An antibody Fv against a YdeI/OmpD-associated protein

The starting design was an antibody Fv set against the N-terminal region of a YdeI/OmpD-associated family protein from Reinekea. Every structure and outcome described here came from computational prediction, and none from experiment.

Target sequence: MKKKITTIEEYFTIGCGRCEKGSTPDCKVHTWAQELAMLRQIALSAGLVEELKWSQPCYTYQGTNIVIVSAFKQHAIMTFFKGSLLKDPENILHKPGPNSESGRVAKFTSVDDIKKYKNVLAGYIQEGIELVRAGKKVEKNTEKYVMPEELLVALESDPEFFEAFEQLTPGRQRSYFLHVSSAKQSKTRSTRALKIKPKVISGLGFNEYQKG

Starting design: VH: DVQLQESGPSLVKPSQTLSLTCSVTGDSVASGVWSWIRKFPGNRLEYMGYVDYDGSTYYNPSLKSRISITRDTSKNQYYLDLNSVTTEDTATYYCANLGLSYWGQGTLVTVSA VL: DIVLTQSPATLSVTPGNSVSLSCRASQSLVDMLHWYQQKSHESPRLLIKYATTLMSGIPSRFSGSGSGTDFTLSINSVETEDFGMYFCQQPLNQLLTFGGGTKLEIK

Predicted starting complex, target first:
Amino acid sequence: MKKKITTIEEYFTIGCGRCEKGSTPDCKVHTWAQELAMLRQIALSAGLVEELKWSQPCYTYQGTNIVIVSAFKQHAIMTFFKGSLLKDPENILHKPGPNSESGRVAKFTSVDDIKKYKNVLAGYIQEGIELVRAGKKVEKNTEKYVMPEELLVALESDPEFFEAFEQLTPGRQRSYFLHVSSAKQSKTRSTRALKIKPKVISGLGFNEYQKG
Amino acid sequence: DVQLQESGPSLVKPSQTLSLTCSVTGDSVASGVWSWIRKFPGNRLEYMGYVDYDGSTYYNPSLKSRISITRDTSKNQYYLDLNSVTTEDTATYYCANLGLSYWGQGTLVTVSA
Amino acid sequence: DIVLTQSPATLSVTPGNSVSLSCRASQSLVDMLHWYQQKSHESPRLLIKYATTLMSGIPSRFSGSGSGTDFTLSINSVETEDFGMYFCQQPLNQLLTFGGGTKLEIK
């Protein structure tokens, strides 16, 4: 069972606690500590509220998630939850996966790179805040569901899980969107997002079962 | 609110083990990350290490494996053992949370023959 | 190890005047720097975290500034209860380190 950190101080000192390398010098948080700290500073300077969600630093405006900061093997990431609605004139936002309709990621491998884009990132965060003020939501196609934020974060935190989820058919993916999003509380949605991994790895939709 | 209280001997002889207890109230030792810090004569502060919520530890490399930090969650306490002390280990010892926002009042330990 | 160098080592001031205390880091901390006050016979008290965030209950005459490697604690109109030791501390990695301290004393 992976450790569950509860404070931002634990995140930076111990590590994210979501993988087997948490609490060790090899934790990806330690690799990217300065980059993560700078992304954090950018989010806080924009006036966002810092919360520890899904064992990662999450930054909110009026209770709505705007960005989350994460460490991966190859880079530090800032994920924009309403990223598809951002104009992104600098073309630094990418889909975290081919079926991601809402979230977008900015990826960095150095503090100098983040400094170069500091004002751009601040502007994107401000754009996200204005979307919340305006009541804008990611609109879905009538034939598709929007991925729940809790599921997006769980997938981003776990490349094996994400790859398996992307290999599912759209109908199988939709079955998990419905299962996760039907929970009224974010804590329950997060629990559901983590519990579905074994079934997703097996290539099944939520209502499917292994024949045995 | 969280309160921390150090206890243990104020005088330890060279080559002995310095042993201190931190008693925690207002929070659970089992669910937190807990630190030891010391302040030398001349006001230099040194972070000694921590014990986390699964009993894993981190120790300052300068203490060269002389240090052990343990806990007893049933008593809501955690402990410092520093082996093979010398007069250079004379300091005021503090317990604190990982974030160093809550500190005990400190206990002076003198290492002297 | 991340080394924090504080200057000056001692600062003598007449109450009512303003002062600035310096902390320089051996590598970039971004904003990951905290300031502590320690009065005689007391434990350290957290004044400012993350370079600029004043802790609840700390008088507004205290402020922090800086980022990267250079940080400043400012005390506007020093009061007699402000005399004592001031330490900077970094929480960026597992080995937390402190500056050598600045003693603020009455002139």
């Amino acid at each position: 069972m992976k450790k569950k950190i509860t404070t931002i101080e634990e995140y930076f000192t111990i590590g994210c606690g979501r993988c087997e390398k948490g609490s060790t010098p090899d934790c990806k948080v330690h690799t990217w500590a300065q980059e993560l700290a700078m992304l954090r500073q950018i989010a806080l300077s924009a006036g966002l509220v810092e919360e520890l969600k899904w064992s990662q630093p999450c930054y909110t405006y009026q209770g709505t998630n705007i960005v989350i900061v994460s460490a991966f093997k190859q880079h530090a990431i800032m994920t924009f939850f309403k990223g598809s609605l951002l104009k992104d004139p600098e073309n630094i936002l990418h889909k975290p996966g081919p079926n991601s309709e809402s979230g977008r990621v900015a990826k960095f491998t150095s503090v100098d790179d983040i400094k170069k884009y500091k004002n751009v990132l601040a502007g994107y965060i401000q754009e996200g805040i204005e979307l919340v003020r305006a009541g804008k939501k990611v609109e879905k196609n009538t034939e598709k569901y929007v991925m729940p934020e809790e599921l997006l974060v769980a997938l981003e935190s776990d490349p094996e899980f994400f790859e398996a989820f992307e290999q599912l058919t759209p109908g199988r993916q939709r079955s998990y969107f419905l299962h996760v999003s039907s929970a009224k509380q974010s804590k329950t949605r997060s629990t559901r997002a983590l519990k579905i991994k074994p079934k997703v790895i097996s290539g099944l939709g939520f209502n499917e079962y292994q024949k045995g | 609110d969280v309160q921390l209280q150090e206890s243990g001997p104020s005088l330890v002889k060279p080559s002995q083990t310095l042993s201190l207890t931190c008693s925690v109230t207002g929070d659970s030792v089992a669910s937190g990350v807990w630190s030891w810090i010391r302040k030398f004569p001349g006001n230099r502060l040194e972070y000694m290490g921590y014990v986390d919520y699964d009993g894993s530890t981190y120790y300052n490399p300068s203490l060269k494996s002389r240090i052990s930090i343990t806990r007893d969650t049933s008593k809501n306490q955690y402990y410092l053992d520093l082996n093979s002390v010398t007069t250079e280990d004379t300091a005021t010892y503090y317990c604190a949370n990982l974030g160093l926002s809550y500190w005990g009042q400190g206990t002076l330990v003198t290492v002297s023959a | 190890d991340i080394v924090l160098t504080q200057s000056p080592a001692t600062l003598s001031v007449t109450p009512g005047n303003s002062v600035s205390l310096s902390c320089r880091a051996s590598q970039s901390l971004v904003d990951m720097l905290h300031w502590y006050q320690q009065k005689s016979h007391e434990s350290p008290r957290l004044l400012i975290k993350y370079a600029t965030t004043l802790m609840s209950g700390i008088p507004s005459r205290f402020s922090g500034s800086g980022s990267g490697t250079d940080f400043t604690l400012s005390i506007n109109s020093v009061e007699t209860e402000d005399f004592g030791m001031y330490f900077c501390q970094q929480p960026l990695n597992q080995l937390l380190t402190f500056g050598g301290g600045t003693k603020l004393e009455i002139k």

The prefixes H: and L: mark the antibody's heavy and light chains, each numbered sequentially, and residues without a prefix belong to the target.

The heavy chain covered the target's N-terminus and the helical stretch after it. H:Tyr53 and H:Asp54 lay against Lys3, while H:Val33, H:Tyr50 and H:Leu98 gathered around Ile14. The light chain followed the helical surface from His30 to Gln41, with L:Val30 and L:Met32 meeting at Ala37. Salt bridges joined L:Asp31 to Arg40 and L:Lys49 to Glu9. Each candidate was made from the incumbent, the best design so far, and compared with it.

The first candidate was H:Y50S + L:S28V + L:V30L. H:Tyr50 had rested on Ile14, L:Ser28 had made a backbone hydrogen bond to Gln34, and L:Val30 had nestled among Gln34, Ala37, Met38 and Gln41. By the model, this candidate was far less likely to bind. It could not be placed reliably on the target. Loss of the aromatic ring or crowding by leucine might have been responsible, but the substitutions were not tested separately.

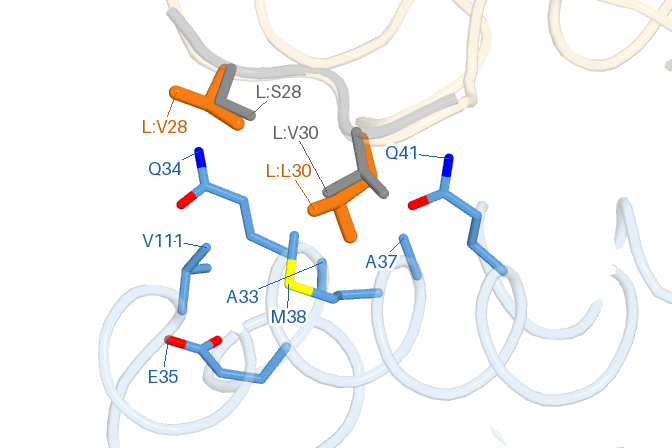
L:V30L and L:S28V are laid onto the incumbent's pose near Gln34, Ala37, Met38 and Gln41, with old side chains gray, new ones orange and target residues blue. Each close-up shows one of several predicted models, with close polar atoms joined by dashes; a bond that most other predictions lack is treated as absent in the text.

H:Y53D replaced a CDR-H2 tyrosine that leaned on Lys3 and Ile5. The substitution was predicted to diminish binding sharply, and no dependable pose emerged. Aspartate gave up the ring's packing surface and probably brought an unwelcome negative charge close to Glu10.

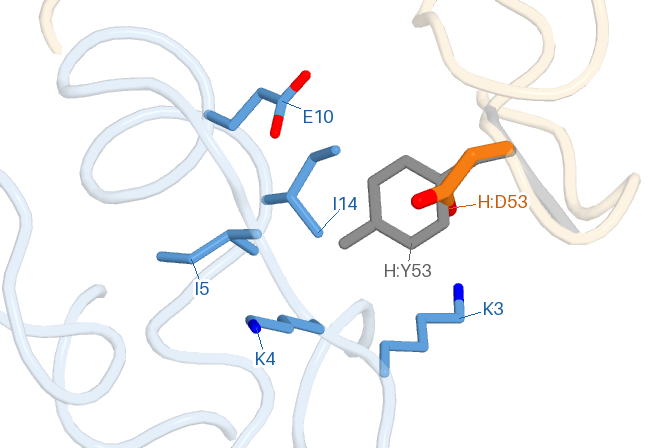
H:Y53D is overlaid on the incumbent's pose beside Lys3, Ile5 and Glu10.

L:D31E lengthened the CDR-L1 side chain that paired with Arg40. Although the charge was conserved, the model made binding much less likely and left the Fv's position uncertain. One extra methylene may have pushed the carboxylate beyond the place where it fitted.

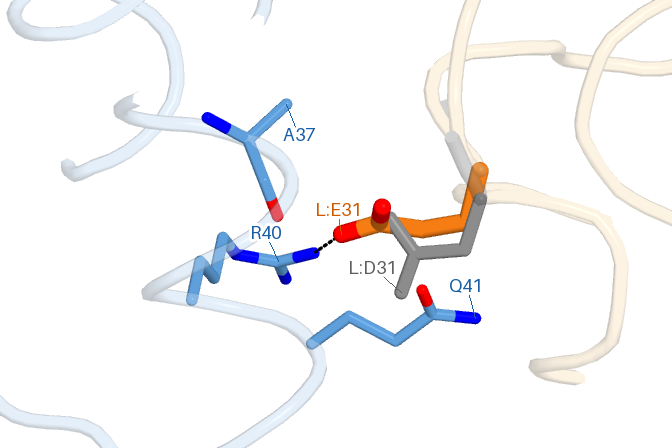
L:D31E is shown with Ala37, Arg40 and Gln41.

Next came H:Y50L + H:D52L + L:K49N. These replaced the tyrosine on Ile14, an aspartate that grazed Ile14 and Ser23, and the framework lysine paired with Glu9. A large drop in binding was predicted, with no settled arrangement of the complex. An aromatic ring and two charges had gone together, so the cause could not be assigned.

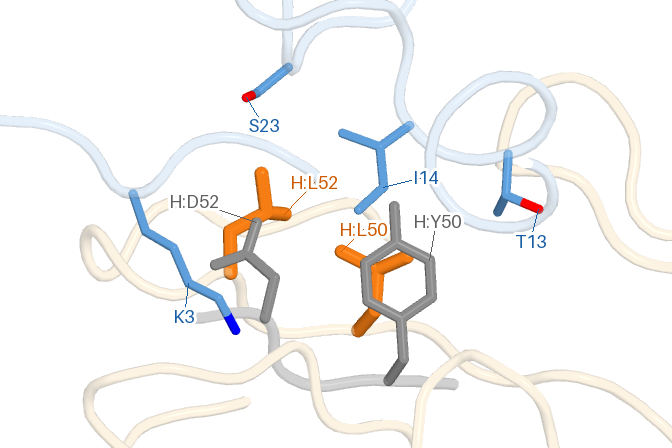
H:D52L and H:Y50L appear with Lys3, Thr13, Ile14 and Ser23.

H:Y53K + H:S56D + L:Q94R changed the tyrosine against Lys3 and Ile5, a CDR-H2 serine with no lasting contact, and a CDR-L3 glutamine that touched His30. This candidate was more likely to bind, by the model, and became the incumbent. H:Lys53 formed a salt bridge with Glu10 and both packed against and hydrogen-bonded to Thr6. H:Asp56 paired with Lys3. L:Arg94 lay along Ile14 and Thr24 and hydrogen-bonded to the backbone of Ser23, while H:Leu98 lost contact with Thr13. Better charge matching plausibly helped, and would fit the opposite result with aspartate at H:53, though no substitution could be credited alone.

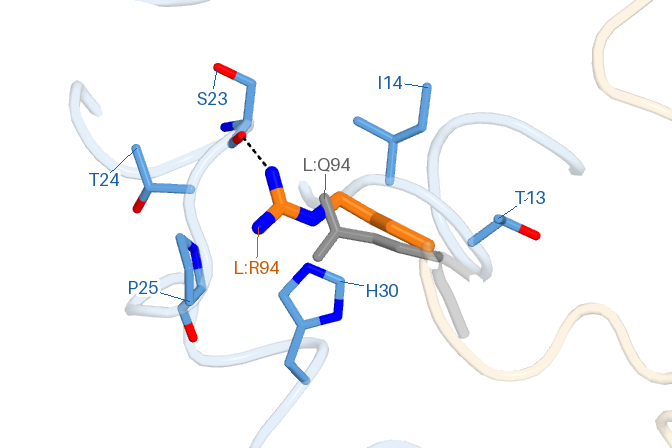
L:Q94R is shown among Ile14, Ser23, Thr24 and His30.

In L:V30M + L:M32F + L:P91S, the outgoing valine had contacted Gln34, Ala37 and Met38, the methionine Phe12 and Ala37, and the proline Thr13, through a backbone hydrogen bond. The combination was predicted to diminish binding greatly. The model found no convincing way to seat it. Two bulkier side chains may have overfilled the space around Ala37, and removing proline may have loosened CDR-L3.

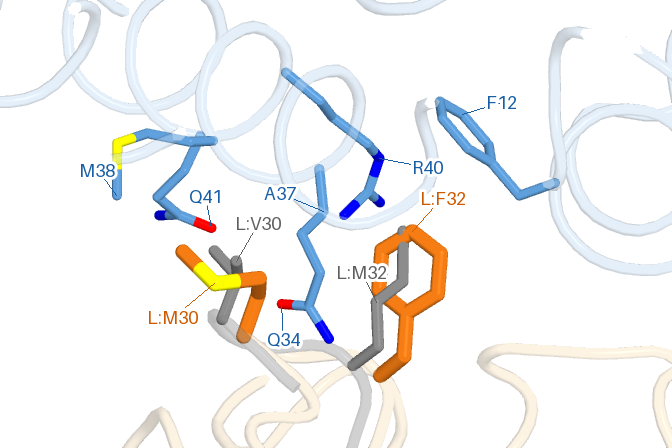
L:V30M and L:M32F are drawn with Phe12, Gln34, Ala37 and Met38.

L:L96K altered a CDR-L3 leucine that only brushed Thr13. It was predicted to boost binding and was carried forward. The lysine hydrogen-bonded to Thr13, and H:Tyr50 gained packing on the same residue. Farther away, H:Asp52, H:Asp54 and H:Asp56 exchanged their salt bridges to Lys3 for ones to Lys2, and H:Lys53 gained a backbone hydrogen bond with Lys3. The gain belonged to this single substitution, most likely because a long donor side chain could reach a polar partner that leucine could not use.

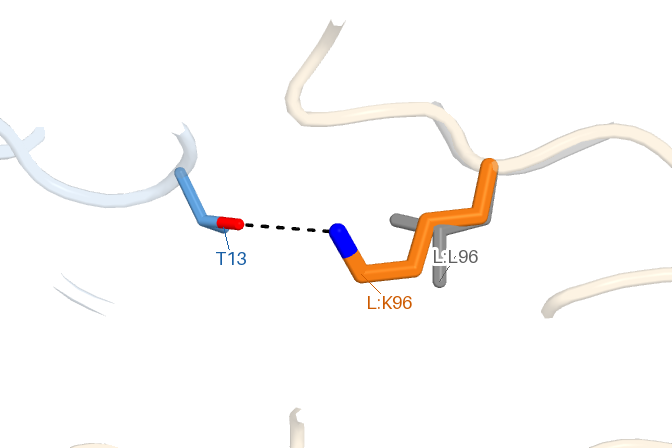
L:L96K is shown beside Thr13.

L:S28N + L:V30Q + L:R94K exchanged the serine whose backbone bonded to Gln34, the valine on Gln34, Ala37 and Met38, and the arginine, which now lay against Thr13, Pro25 and His30. Binding became far less likely, by the model, and no pose was trustworthy. Glutamine may have been too large for the valine's site, and lysine kept arginine's charge without its broad, flat guanidinium group.

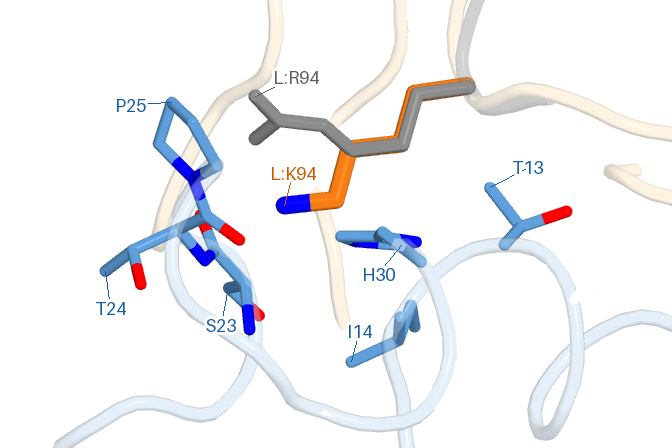
L:R94K is laid onto the incumbent's pose near Thr13, Ser23, Pro25 and His30.

H:D54I + L:V30E + L:R94M changed the same valine and arginine, along with an aspartate that packed against Lys2 and Lys3, bridged to the former and hydrogen-bonded to the backbone of the latter. The prediction was for severely diminished binding, without a well-defined complex. Two charged contact residues had become hydrophobic while a hydrophobic one had become charged, and any of these mismatches could have mattered.

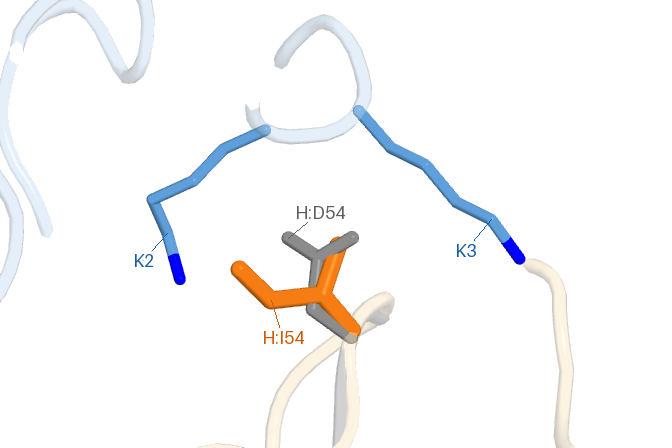
H:D54I is overlaid on the incumbent's pose next to Lys2 and Lys3.

H:A30T + H:D54S + L:R94W involved a CDR-H1 alanine at the fringe of Lys3, the aspartate on Lys2 and Lys3, and the arginine on Thr13, Pro25 and His30. The model judged this candidate less likely to bind. H:Thr30 made no persistent contact, H:Ser54 merely packed against Lys3, and L:Trp94 retained only Pro25. H:Tyr58 picked up Thr24, and H:Asp52 and H:Asp56 returned to Lys3, which H:Lys53 released. The missing carboxylate and the narrower reach of the rigid tryptophan were both plausible costs.

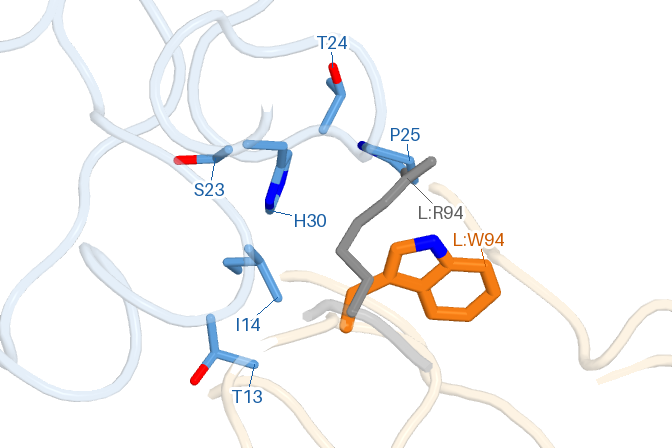
L:R94W is shown with Thr13, Thr24, Pro25 and His30.

H:D54E + H:L98I + L:V30S varied that aspartate again, together with the CDR-H3 leucine spanning Glu9, Glu10 and Thr13 and the valine on Gln34, Ala37 and Met38. Predicted binding was about the same, and the incumbent stayed. H:Glu54 touched Lys3, and H:Ile98 kept only Thr13. L:Ser30 sat against Ala37 and Gln41 and hydrogen-bonded to the backbone of Met38, while L:Asp31 recovered a salt bridge with Arg40. Gains may have offset losses. Serine's acceptance also suggested that small size mattered more than hydrophobicity at L:30.

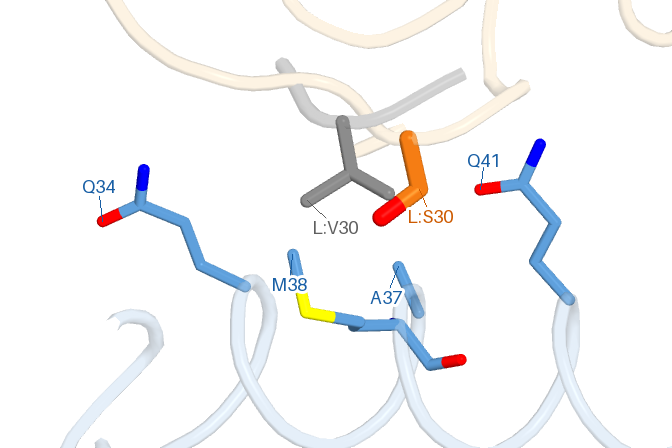
L:V30S is drawn against Gln34, Ala37, Met38 and Gln41.

L:N93T replaced a CDR-L3 asparagine that had no regular partner on the target. The candidate was about as likely to bind as the incumbent, by the model, and was not adopted. Threonine likewise made no steady contact. The three CDR-H2 aspartates nevertheless paired with Lys3 again, which suggested that their switching between lysines reflected a mobile N-terminus and meant little in itself.

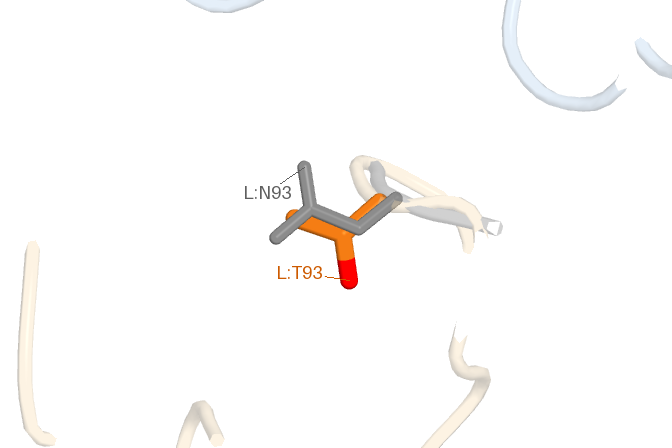
L:N93T is shown with no target residue near enough to be drawn.

H:D54Y + H:D56I + L:D31I replaced three aspartates, the first two paired with Lys2 and the third now resting against Gln41. Together the substitutions were predicted to diminish binding steeply. H:Tyr54 and H:Ile56 packed against Lys3, the tyrosine also hydrogen-bonded to the backbone of Lys4, and L:Ile31 kept Gln41. H:Leu98 gained Ile14 and L:Tyr50 gained a hydrogen bond to Arg40, but H:Tyr50 lost Thr13 and H:Asp52 lost its bridge to Lys2. The new contacts apparently could not replace negative charge near the target's lysines and Arg40.

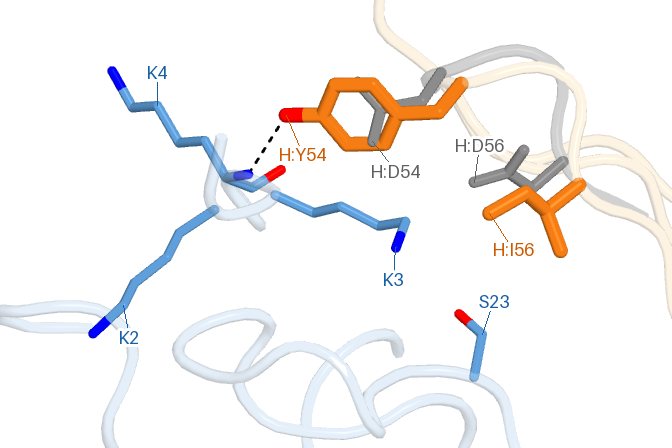
H:D54Y and H:D56I appear beside Lys2, Lys3 and Lys4.

L:D31S changed only the aspartate against Gln41. By the model, it left the Fv much less likely to bind. Serine scarcely reached Gln41, and the heavy chain's contacts reshuffled among the N-terminal lysines. These small changes did not explain so large a loss. Taken with the glutamate and isoleucine results, it suggested that L:31 needed both a negative charge and a short side chain near Arg40, even when no salt bridge was evident.

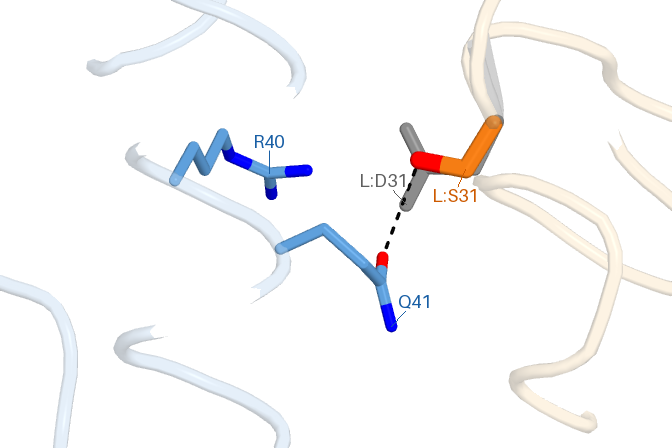
L:D31S is shown with Arg40 and Gln41.

H:G32S + H:D54E + H:T57A combined substitutions at a CDR-H1 glycine and a CDR-H2 threonine, neither in steady contact, with one at the aspartate on Lys2 and Lys3. The set was predicted to boost binding and became the incumbent. H:Ser32 and H:Ala57 also made no steady contact. H:Glu54 packed against Lys3 and formed a salt bridge with it, joined by H:Asp52 and H:Asp56. L:Arg94 gained packing on Ser23, while H:Val33 lost Ile14. Glutamate's longer reach may have helped, but it had also appeared in a neutral candidate, so effects of the other two substitutions on loop shape remained possible.

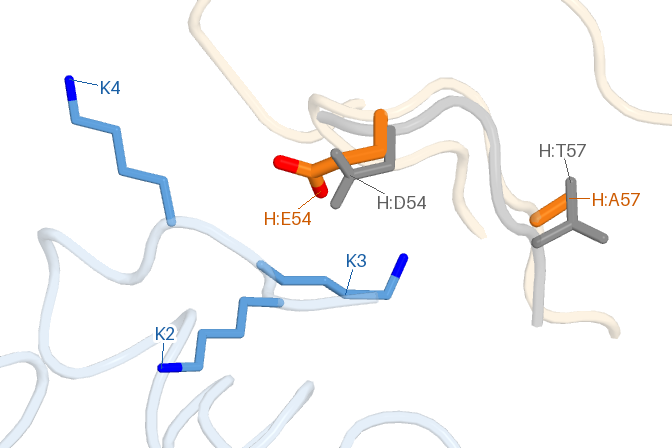
H:D54E and H:T57A are drawn with Lys2, Lys3 and Lys4.

That candidate was the best overall, carrying H:G32S + H:Y53K + H:D54E + H:S56D + H:T57A + L:Q94R + L:L96K. By the model, it was far more likely to bind than the starting design, and its interface was predicted with confidence.

Final design: VH: DVQLQESGPSLVKPSQTLSLTCSVTGDSVASSVWSWIRKFPGNRLEYMGYVDKEGDAYYNPSLKSRISITRDTSKNQYYLDLNSVTTEDTATYYCANLGLSYWGQGTLVTVSA VL: DIVLTQSPATLSVTPGNSVSLSCRASQSLVDMLHWYQQKSHESPRLLIKYATTLMSGIPSRFSGSGSGTDFTLSINSVETEDFGMYFCQQPLNRLKTFGGGTKLEIK

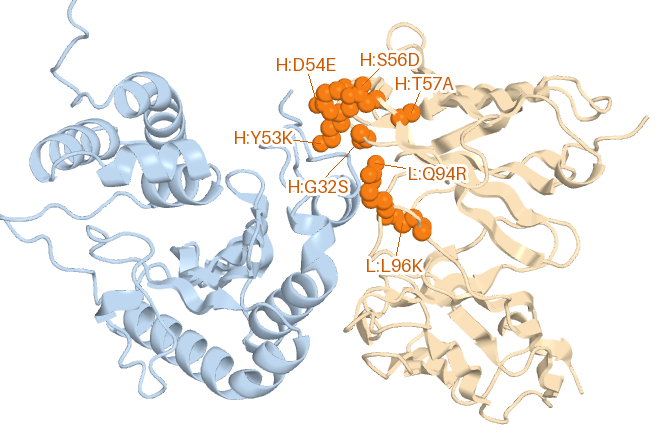
The whole final complex is shown with the target pale blue, the binder pale orange and the side chains that differ from the start as orange spheres.

Against this target, the predictions favored acidic side chains at H:52, H:54 and H:56 around Lys3, with lysine at H:53 reaching Thr6 and Glu10. They favored long, basic hydrogen-bond donors in CDR-L3, with lysine at L:96 for Thr13 and arginine at L:94 for the Ser23 loop and His30. Packing came from H:Tyr50 on Thr13 and Ile14, H:Leu98 across Glu9, Glu10 and Thr13, and L:Met32 on Phe12 and Ala37, with a small residue such as valine or serine at L:30 and aspartate at L:31.

The clearest things to avoid, each predicted from a single substitution, were aspartate at H:53 and glutamate or serine at L:31. Combined substitutions also argued, less directly, against adding bulk around Ala37, stripping the acids from CDR-H2, or replacing H:Tyr50 or L:Arg94.